Designing a nanobody against a bacterial anti-sigma factor antagonist

The target is a bacterial anti-sigma factor antagonist: MLNGDSIMEEKQINFTEKDINEVTVMCIKDERLDSRISHLYKQEFVKMKDAGIHDVVVDLSDVDFIDSSGLGSLLLGRRLFTADEGDLRIVGAHEKVSKMFEIAKLDRVFEFFDDLDSAVESFNEADV

Starting nanobody (both chains numbered sequentially): EVQLVESGGGLVQAGGSLRLSCVASGISLSHLMFAWYRQPPGNERDWVATIIGDYTTYADSVKGRFTVSRDNAKNTLYLQMNSLEPEDTATYYCWDMQNEIWGQGTLVTVSS

Here is the predicted structure of the unmutated complex.
Amino acid sequence: MLNGDSIMEEKQINFTEKDINEVTVMCIKDERLDSRISHLYKQEFVKMKDAGIHDVVVDLSDVDFIDSSGLGSLLLGRRLFTADEGDLRIVGAHEKVSKMFEIAKLDRVFEFFDDLDSAVESFNEADV
Amino acid sequence: EVQLVESGGGLVQAGGSLRLSCVASGISLSHLMFAWYRQPPGNERDWVATIIGDYTTYADSVKGRFTVSRDNAKNTLYLQMNSLEPEDTATYYCWDMQNEIWGQGTLVTVSS
């Protein structure tokens, strides 16, 4: 029953998704992962979990800013995926964004990678 | 003008409890990342706890004894400290990680 204004909510987040060796890669294209859109990313992580996806890489290379709402969305995603014995791993976080993870003491929660291939391959060694 | 003001420090005997407050002005507490740090006499500031939204995490030395919470209506961050030990003696600071703003600190002294 929603008119076109509610459907325009899709225009508020911009990401691409692809599978590499049974790992789902979400490339966030929004420059700011903040309170304006973090709830929409939470919804996407729930959809992934409901679809049975649990090995996820989030590529933050295009993200220039993250706040507590954005970090909270990534924390929710990780919680959902680790509940299914998967994980949410990070690639491409630039210096400013990476610093926010360090300051928040989330560098001990998430696994970070410099390149996509390393992040994807890390799931092959999960039981070592 | 953004300000953080800690209060609630004082002298407490070992095994006791104390609740610290950090009142924020000029910013909304509900949308920011905050931490508690402490500085023991003659030492560097040590991380105590972080709160992001509903997520909290703690230094190993305080885990199970300290609890961070917030009251968005009062724009106040709390640190509940239980089972205090003399090693918890320090000046405690709240820190707005996003804006890099420190409070002035509140002194906690735990006597044996």

All structures and outcomes here are computer predictions, with nothing measured in a lab.

Q: The starting design is the current lead, and its I52, in CDR2, touches target S68, L71 and L106. After I52->V, how well is it predicted to bind?

A: Probably about as well as before, so the lead stands. Valine keeps target S68 and trades L71 and L106 for L75. A slightly smaller branched side chain seems to serve equally well here.

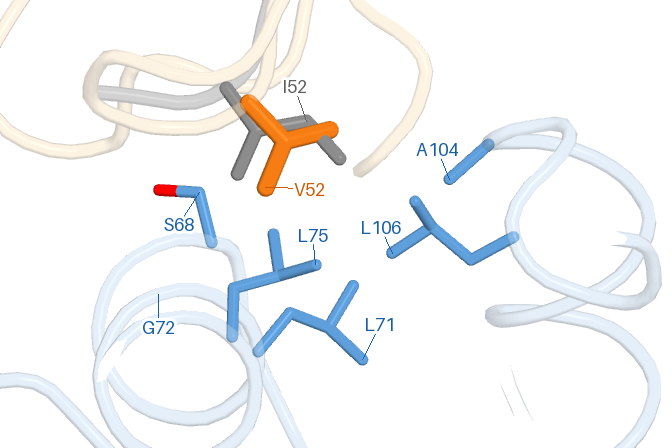
I52->V near target S68, L71, L75 and L106, with the old side chain gray, the new one orange and target residues blue. Each close-up shows one of several predicted models, with close polar atoms joined by dashes; a bond that most other predictions lack is treated as absent in the text.

Q: Binder Q98, in CDR3, hydrogen-bonds to the backbone of target I66 and lies against D67. Does Q98->P help or hurt predicted binding?

A: It hurts and is dropped. The complex cannot be modelled reliably, so the new contacts are unknown. Proline lacks glutamine's amide and constrains the loop, and either could matter.

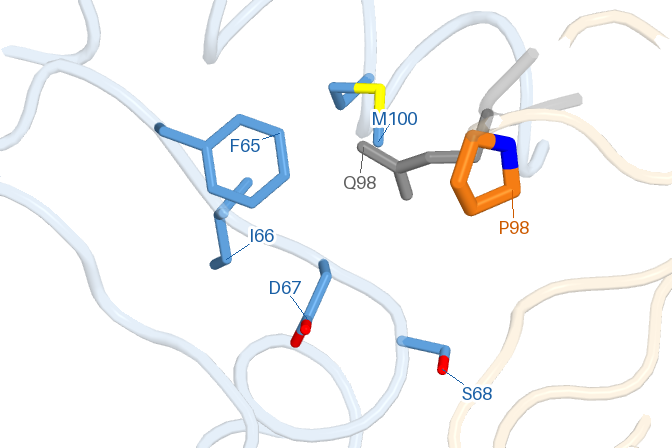
Q98->P beside target I66 and D67.

Q: Binder Y55, in CDR2, rests against target L75 and L106. Does the Y55->M variant gain or lose predicted affinity?

A: It loses affinity and is set aside. Its placement on the target is uncertain, but a flexible chain may be a poor substitute for a flat ring against these leucines.

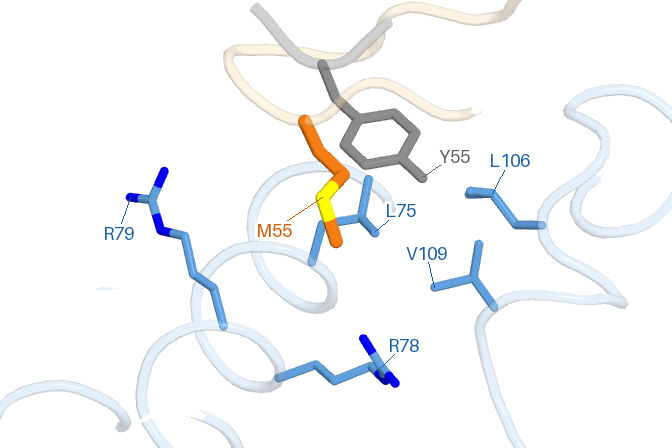
Y55->M near target L75 and L106.

Q: Up, down or flat: how does Y55->V, replacing the same ring beside target L75 and L106, affect predicted binding?

A: Down, and tyrosine stays. Again no dependable binding arrangement emerges. Valine is hydrophobic but may offer too little surface.

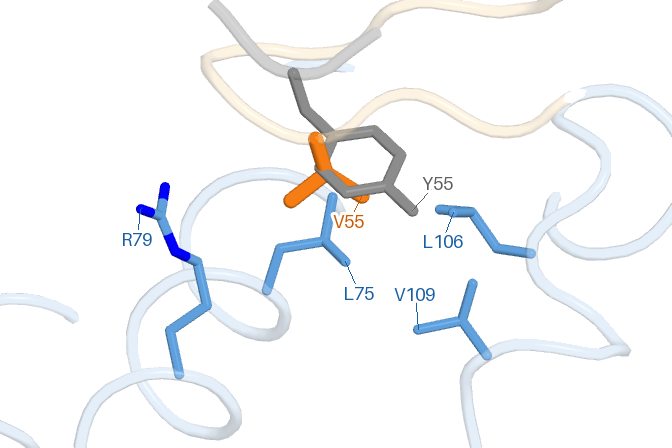
Y55->V with target L75 and L106 nearby.

Q: Binder T57, in CDR2, has no consistent contact with the target. True or false: T57->W strengthens predicted binding.

A: True, by a large margin, and this becomes the current lead. Tryptophan contacts target L75, A104, K105, L106, R108 and V109, and hydrogen-bonds to the backbone of A104 and K105. It appears to fill a largely hydrophobic site that threonine left empty. Binder Y55 now reaches target R79, while binder H31 loses its backbone hydrogen bond to target S68 and binder I52 leaves target L106.

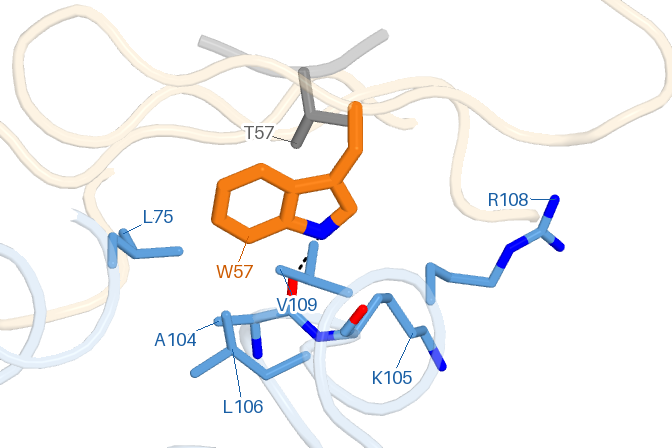
T57->W among target L75, A104, K105, L106, R108 and V109.

Q: In the current lead, binder Y55 lies against target L75 and R79. After Y55->E, how well is the nanobody predicted to bind?

A: Probably far less well, so the edit is discarded. Glutamate still touches target L75 and forms a salt bridge with R79. The charge pair apparently cannot repay the loss of a ring beside the leucine.

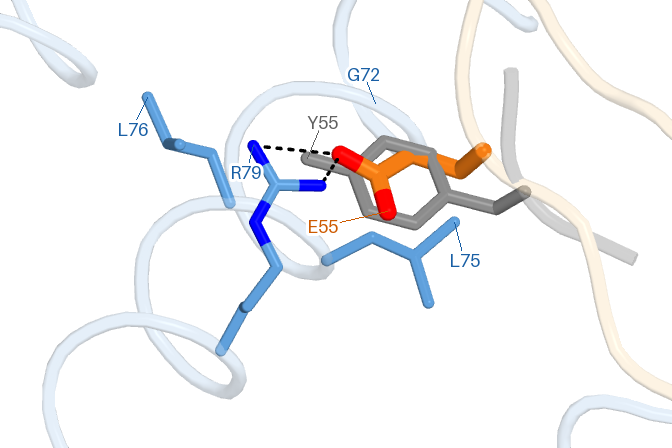
Y55->E beside target L75 and R79.

Q: With binder W57 now present, does Y55->V, replacing the ring against target L75 and R79, help or hurt predicted binding?

A: It hurts, and the lead is unchanged. Valine keeps target L75 but seems too short for R79. Binder H31 regains its backbone hydrogen bond to target S68, without making up the difference.

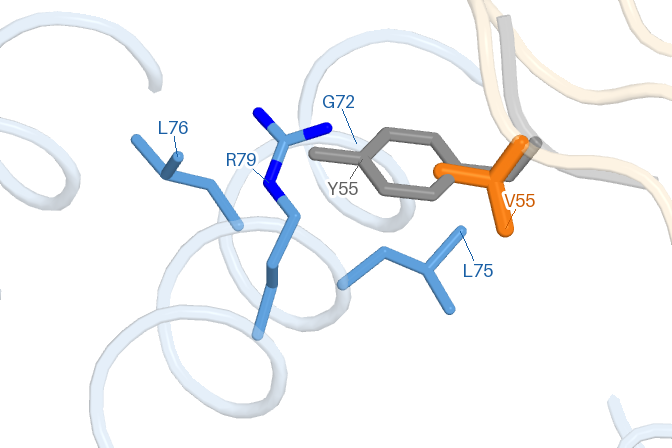
Y55->V near target L75, L76 and R79.

Q: Binder L32, in CDR1, only grazes target S68. Does the L32->H variant gain or lose predicted affinity?

A: Neither, and leucine is retained. Histidine also just brushes target S68, suggesting that this side chain contributes little. The bond from binder H31 to S68 returns, with no evident benefit.

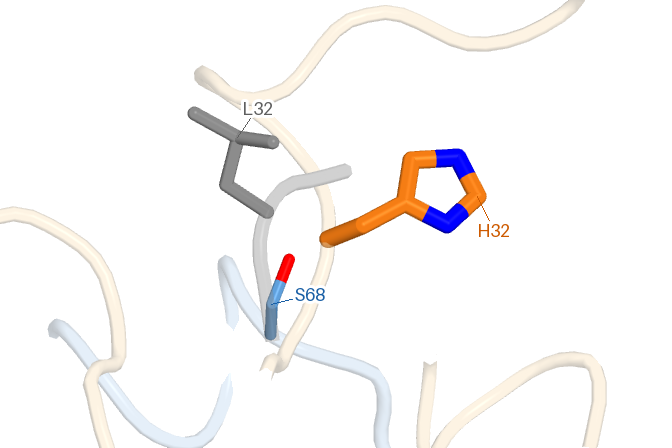
L32->H near target S68.

Q: Up, down or flat: how does Y55->I, at the binder's contact with target L75 and R79, affect predicted binding?

A: Sharply down, so it is not kept. The modelled complex is too uncertain to show contacts. Isoleucine's branched shape may fit poorly where a flat ring sat.

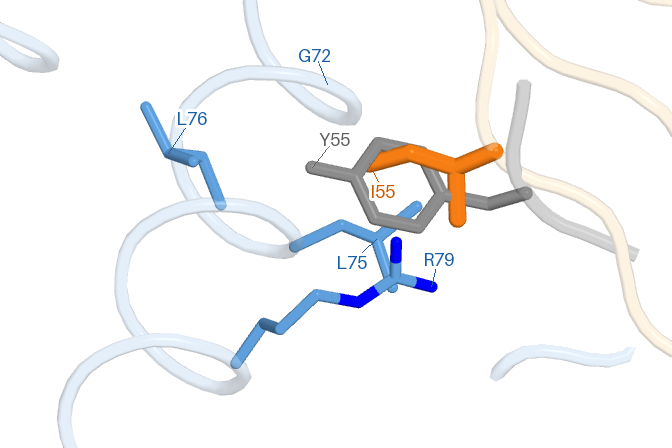
Y55->I near target G72, L75 and R79.

Q: Binder M33, in CDR1, touches target S68, L71 and M100. True or false: M33->V strengthens predicted binding.

A: False; binding gets weaker, and methionine stays. Valine touches only target S68, although binder H31 recovers its bond to that residue. Leaving hydrophobic target L71 and M100 less covered may be the cost.

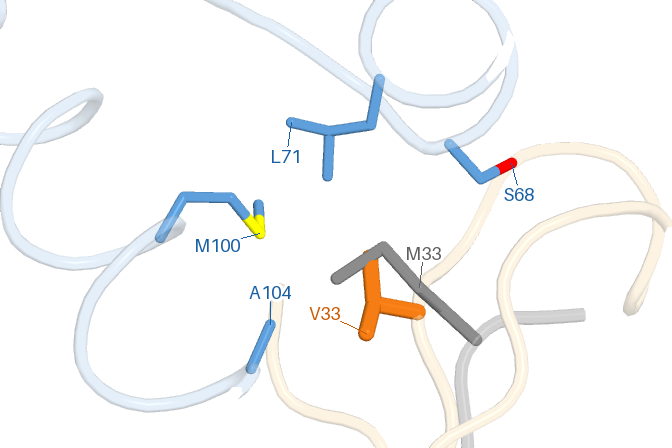
M33->V facing target S68, L71 and M100.

Q: Binder Y55 still meets target L75 and R79. After Y55->F, how well is the nanobody predicted to bind?

A: Probably better than before, and F55 joins W57 in the current lead. Phenylalanine keeps both contacts and adds target L76. Removing the hydroxyl while preserving the ring likely suits this leucine-rich helix face.

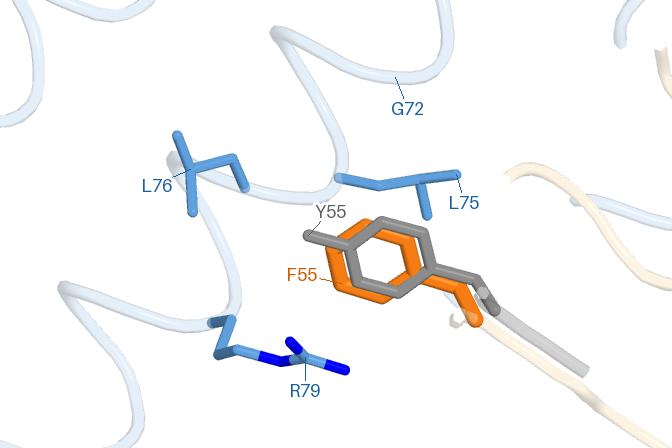
Y55->F beside target L75, L76 and R79.

Q: Binder M33 now contacts target S68 and M100. Does M33->I help or hurt predicted binding?

A: Neither, so the lead stands. Isoleucine, like valine, touches only target S68, but this time binder M97 takes up the contact with target M100. That compensation may explain why isoleucine is tolerated where valine is not.

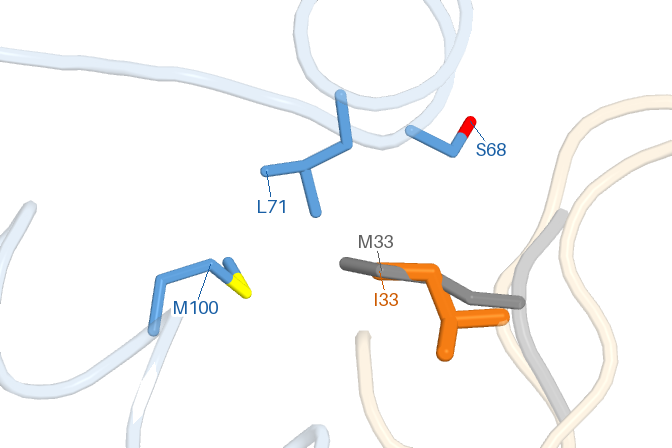
M33->I near target S68, L71 and M100.

Q: Binder W57 touches target L75, A104, K105, L106 and V109, with hydrogen bonds to the A104 and K105 backbone. Does the W57->M variant gain or lose predicted affinity?

A: It loses a great deal and is dropped. Methionine contacts only target K105. Binder I52 and F55 pick up target L106, but F55 leaves L76 and R79, and binder T50 loses a hydrogen bond to the target A104 backbone. Tryptophan's bulk thus seems to position its neighbors too.

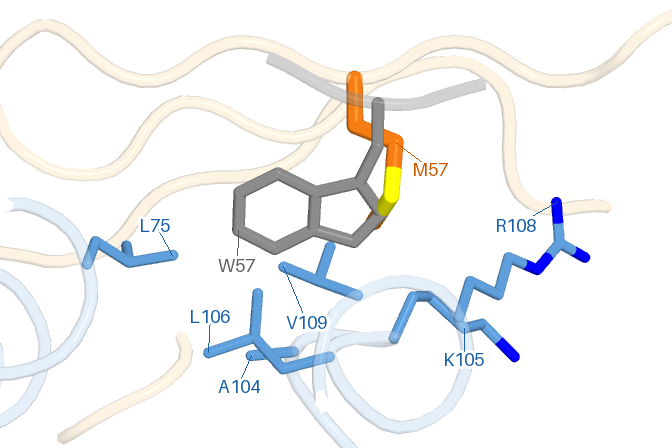
W57->M amid target L75, A104, K105 and L106.

Q: Up, down or flat: how does W57->Y, swapping the ring that spans target L75 and the A104 to V109 stretch, affect predicted binding?

A: Far down, and tryptophan remains. Tyrosine hydrogen-bonds to the target A104 backbone and touches K105 and L106, but misses L75, V109 and the bond to K105. The site appears to need the larger double ring.

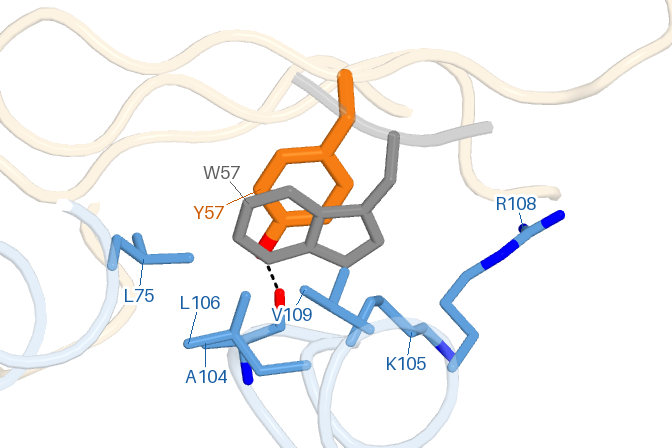
W57->Y among target L75, A104, K105, L106 and V109.

Q: True or false: W57->I, replacing that same ring and its bonds to target A104 and K105, strengthens predicted binding.

A: False; binding weakens, and the edit is discarded. Isoleucine touches only target R108, while binder I52 gains target L106. The site is probably underfilled, though the contacts do not explain why this costs less than methionine or tyrosine.

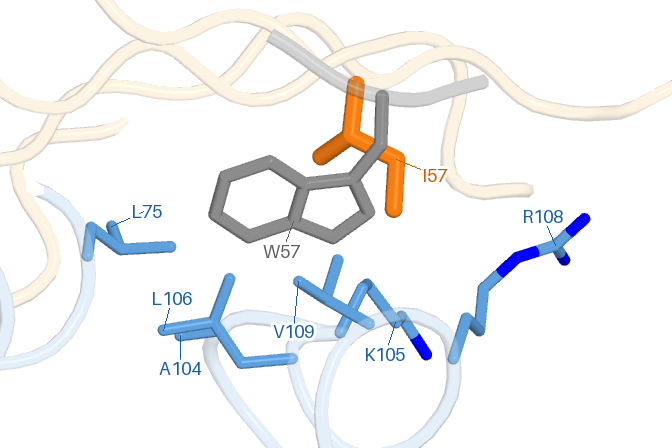
W57->I near target K105, L106 and R108.

Q: Binder F55 sits against target L75, L76 and R79. After F55->L, how well is the nanobody predicted to bind?

A: Probably much less well, so phenylalanine stays. No trustworthy model of the complex results. Together with the other edits at 55, this suggests that ring shape matters beyond hydrophobicity.

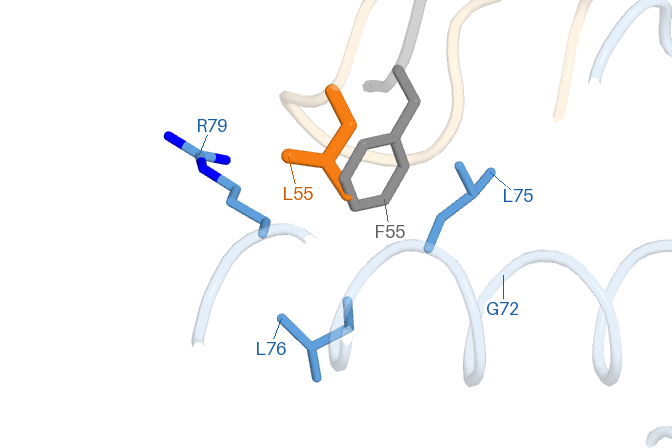
F55->L beside target L75, L76 and R79.

Q: Binder G53, in CDR2, makes no lasting target contact. Does G53->E help or hurt predicted binding?

A: It helps, and E53 joins F55 and W57 in the current lead. Glutamate forms a salt bridge with target K42. Unlike glutamate at 55, it adds a charge pair without sacrificing a ring, which probably explains the different result.

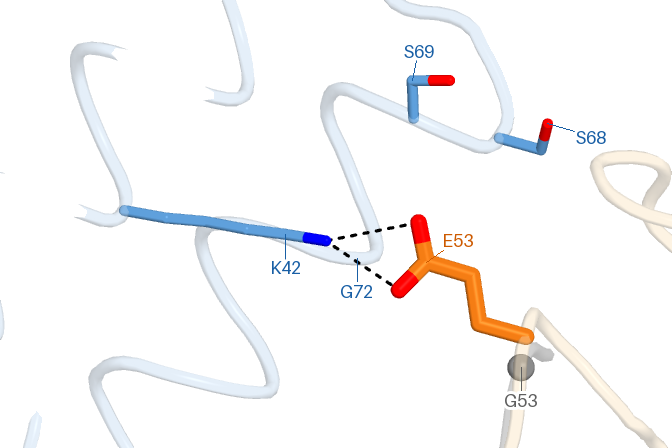
G53->E near target K42, S68 and S69.

Q: Binder I52 now touches target S68, L71 and L75. Does the I52->M variant gain or lose predicted affinity?

A: It loses affinity and is set aside. Methionine keeps target S68 but exchanges both leucines for G72. Binder M33 shifts from target M100 to A104, and binder T50 loses its bond to the A104 backbone. A compact branched side chain, such as isoleucine or valine, seems to fit better.

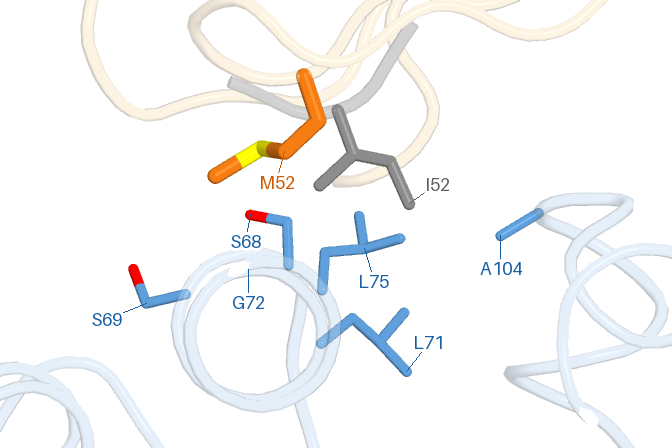
I52->M among target S68, L71, G72 and L75.

The best design carries T57->W, Y55->F and G53->E, and is predicted to bind far better than the start, with a confidently modelled interface.

Final sequence: EVQLVESGGGLVQAGGSLRLSCVASGISLSHLMFAWYRQPPGNERDWVATIIEDFTWYADSVKGRFTVSRDNAKNTLYLQMNSLEPEDTATYYCWDMQNEIWGQGTLVTVSS

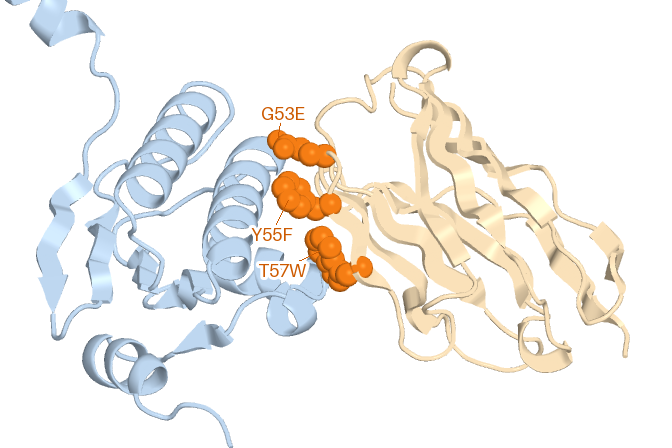
The final complex, with the target pale blue, the binder pale orange and side chains that differ from the start as orange spheres.

The predictions favor an interface built mainly on CDR2. Binder position 57 wants tryptophan, reaching target L75, L106 and V109 and hydrogen-bonding to the A104 and K105 backbone. Position 55 wants an aromatic ring, preferably phenylalanine, against target L75, L76 and R79. Position 53 benefits from glutamate opposite target K42, position 52 suits a branched hydrophobic residue, and position 33 accepts methionine or isoleucine.

Other modelled contacts are untested by edits: binder W47, Y58 and D60 engage target R108, binder W95 and M97 meet target I103, and binder H31 and T50 hydrogen-bond to target S68 and A104, respectively. The predictions argue against smaller residues at binder position 57, non-aromatic ones at 55 even when they gain a salt bridge, methionine at 52, valine at 33 and proline at 98.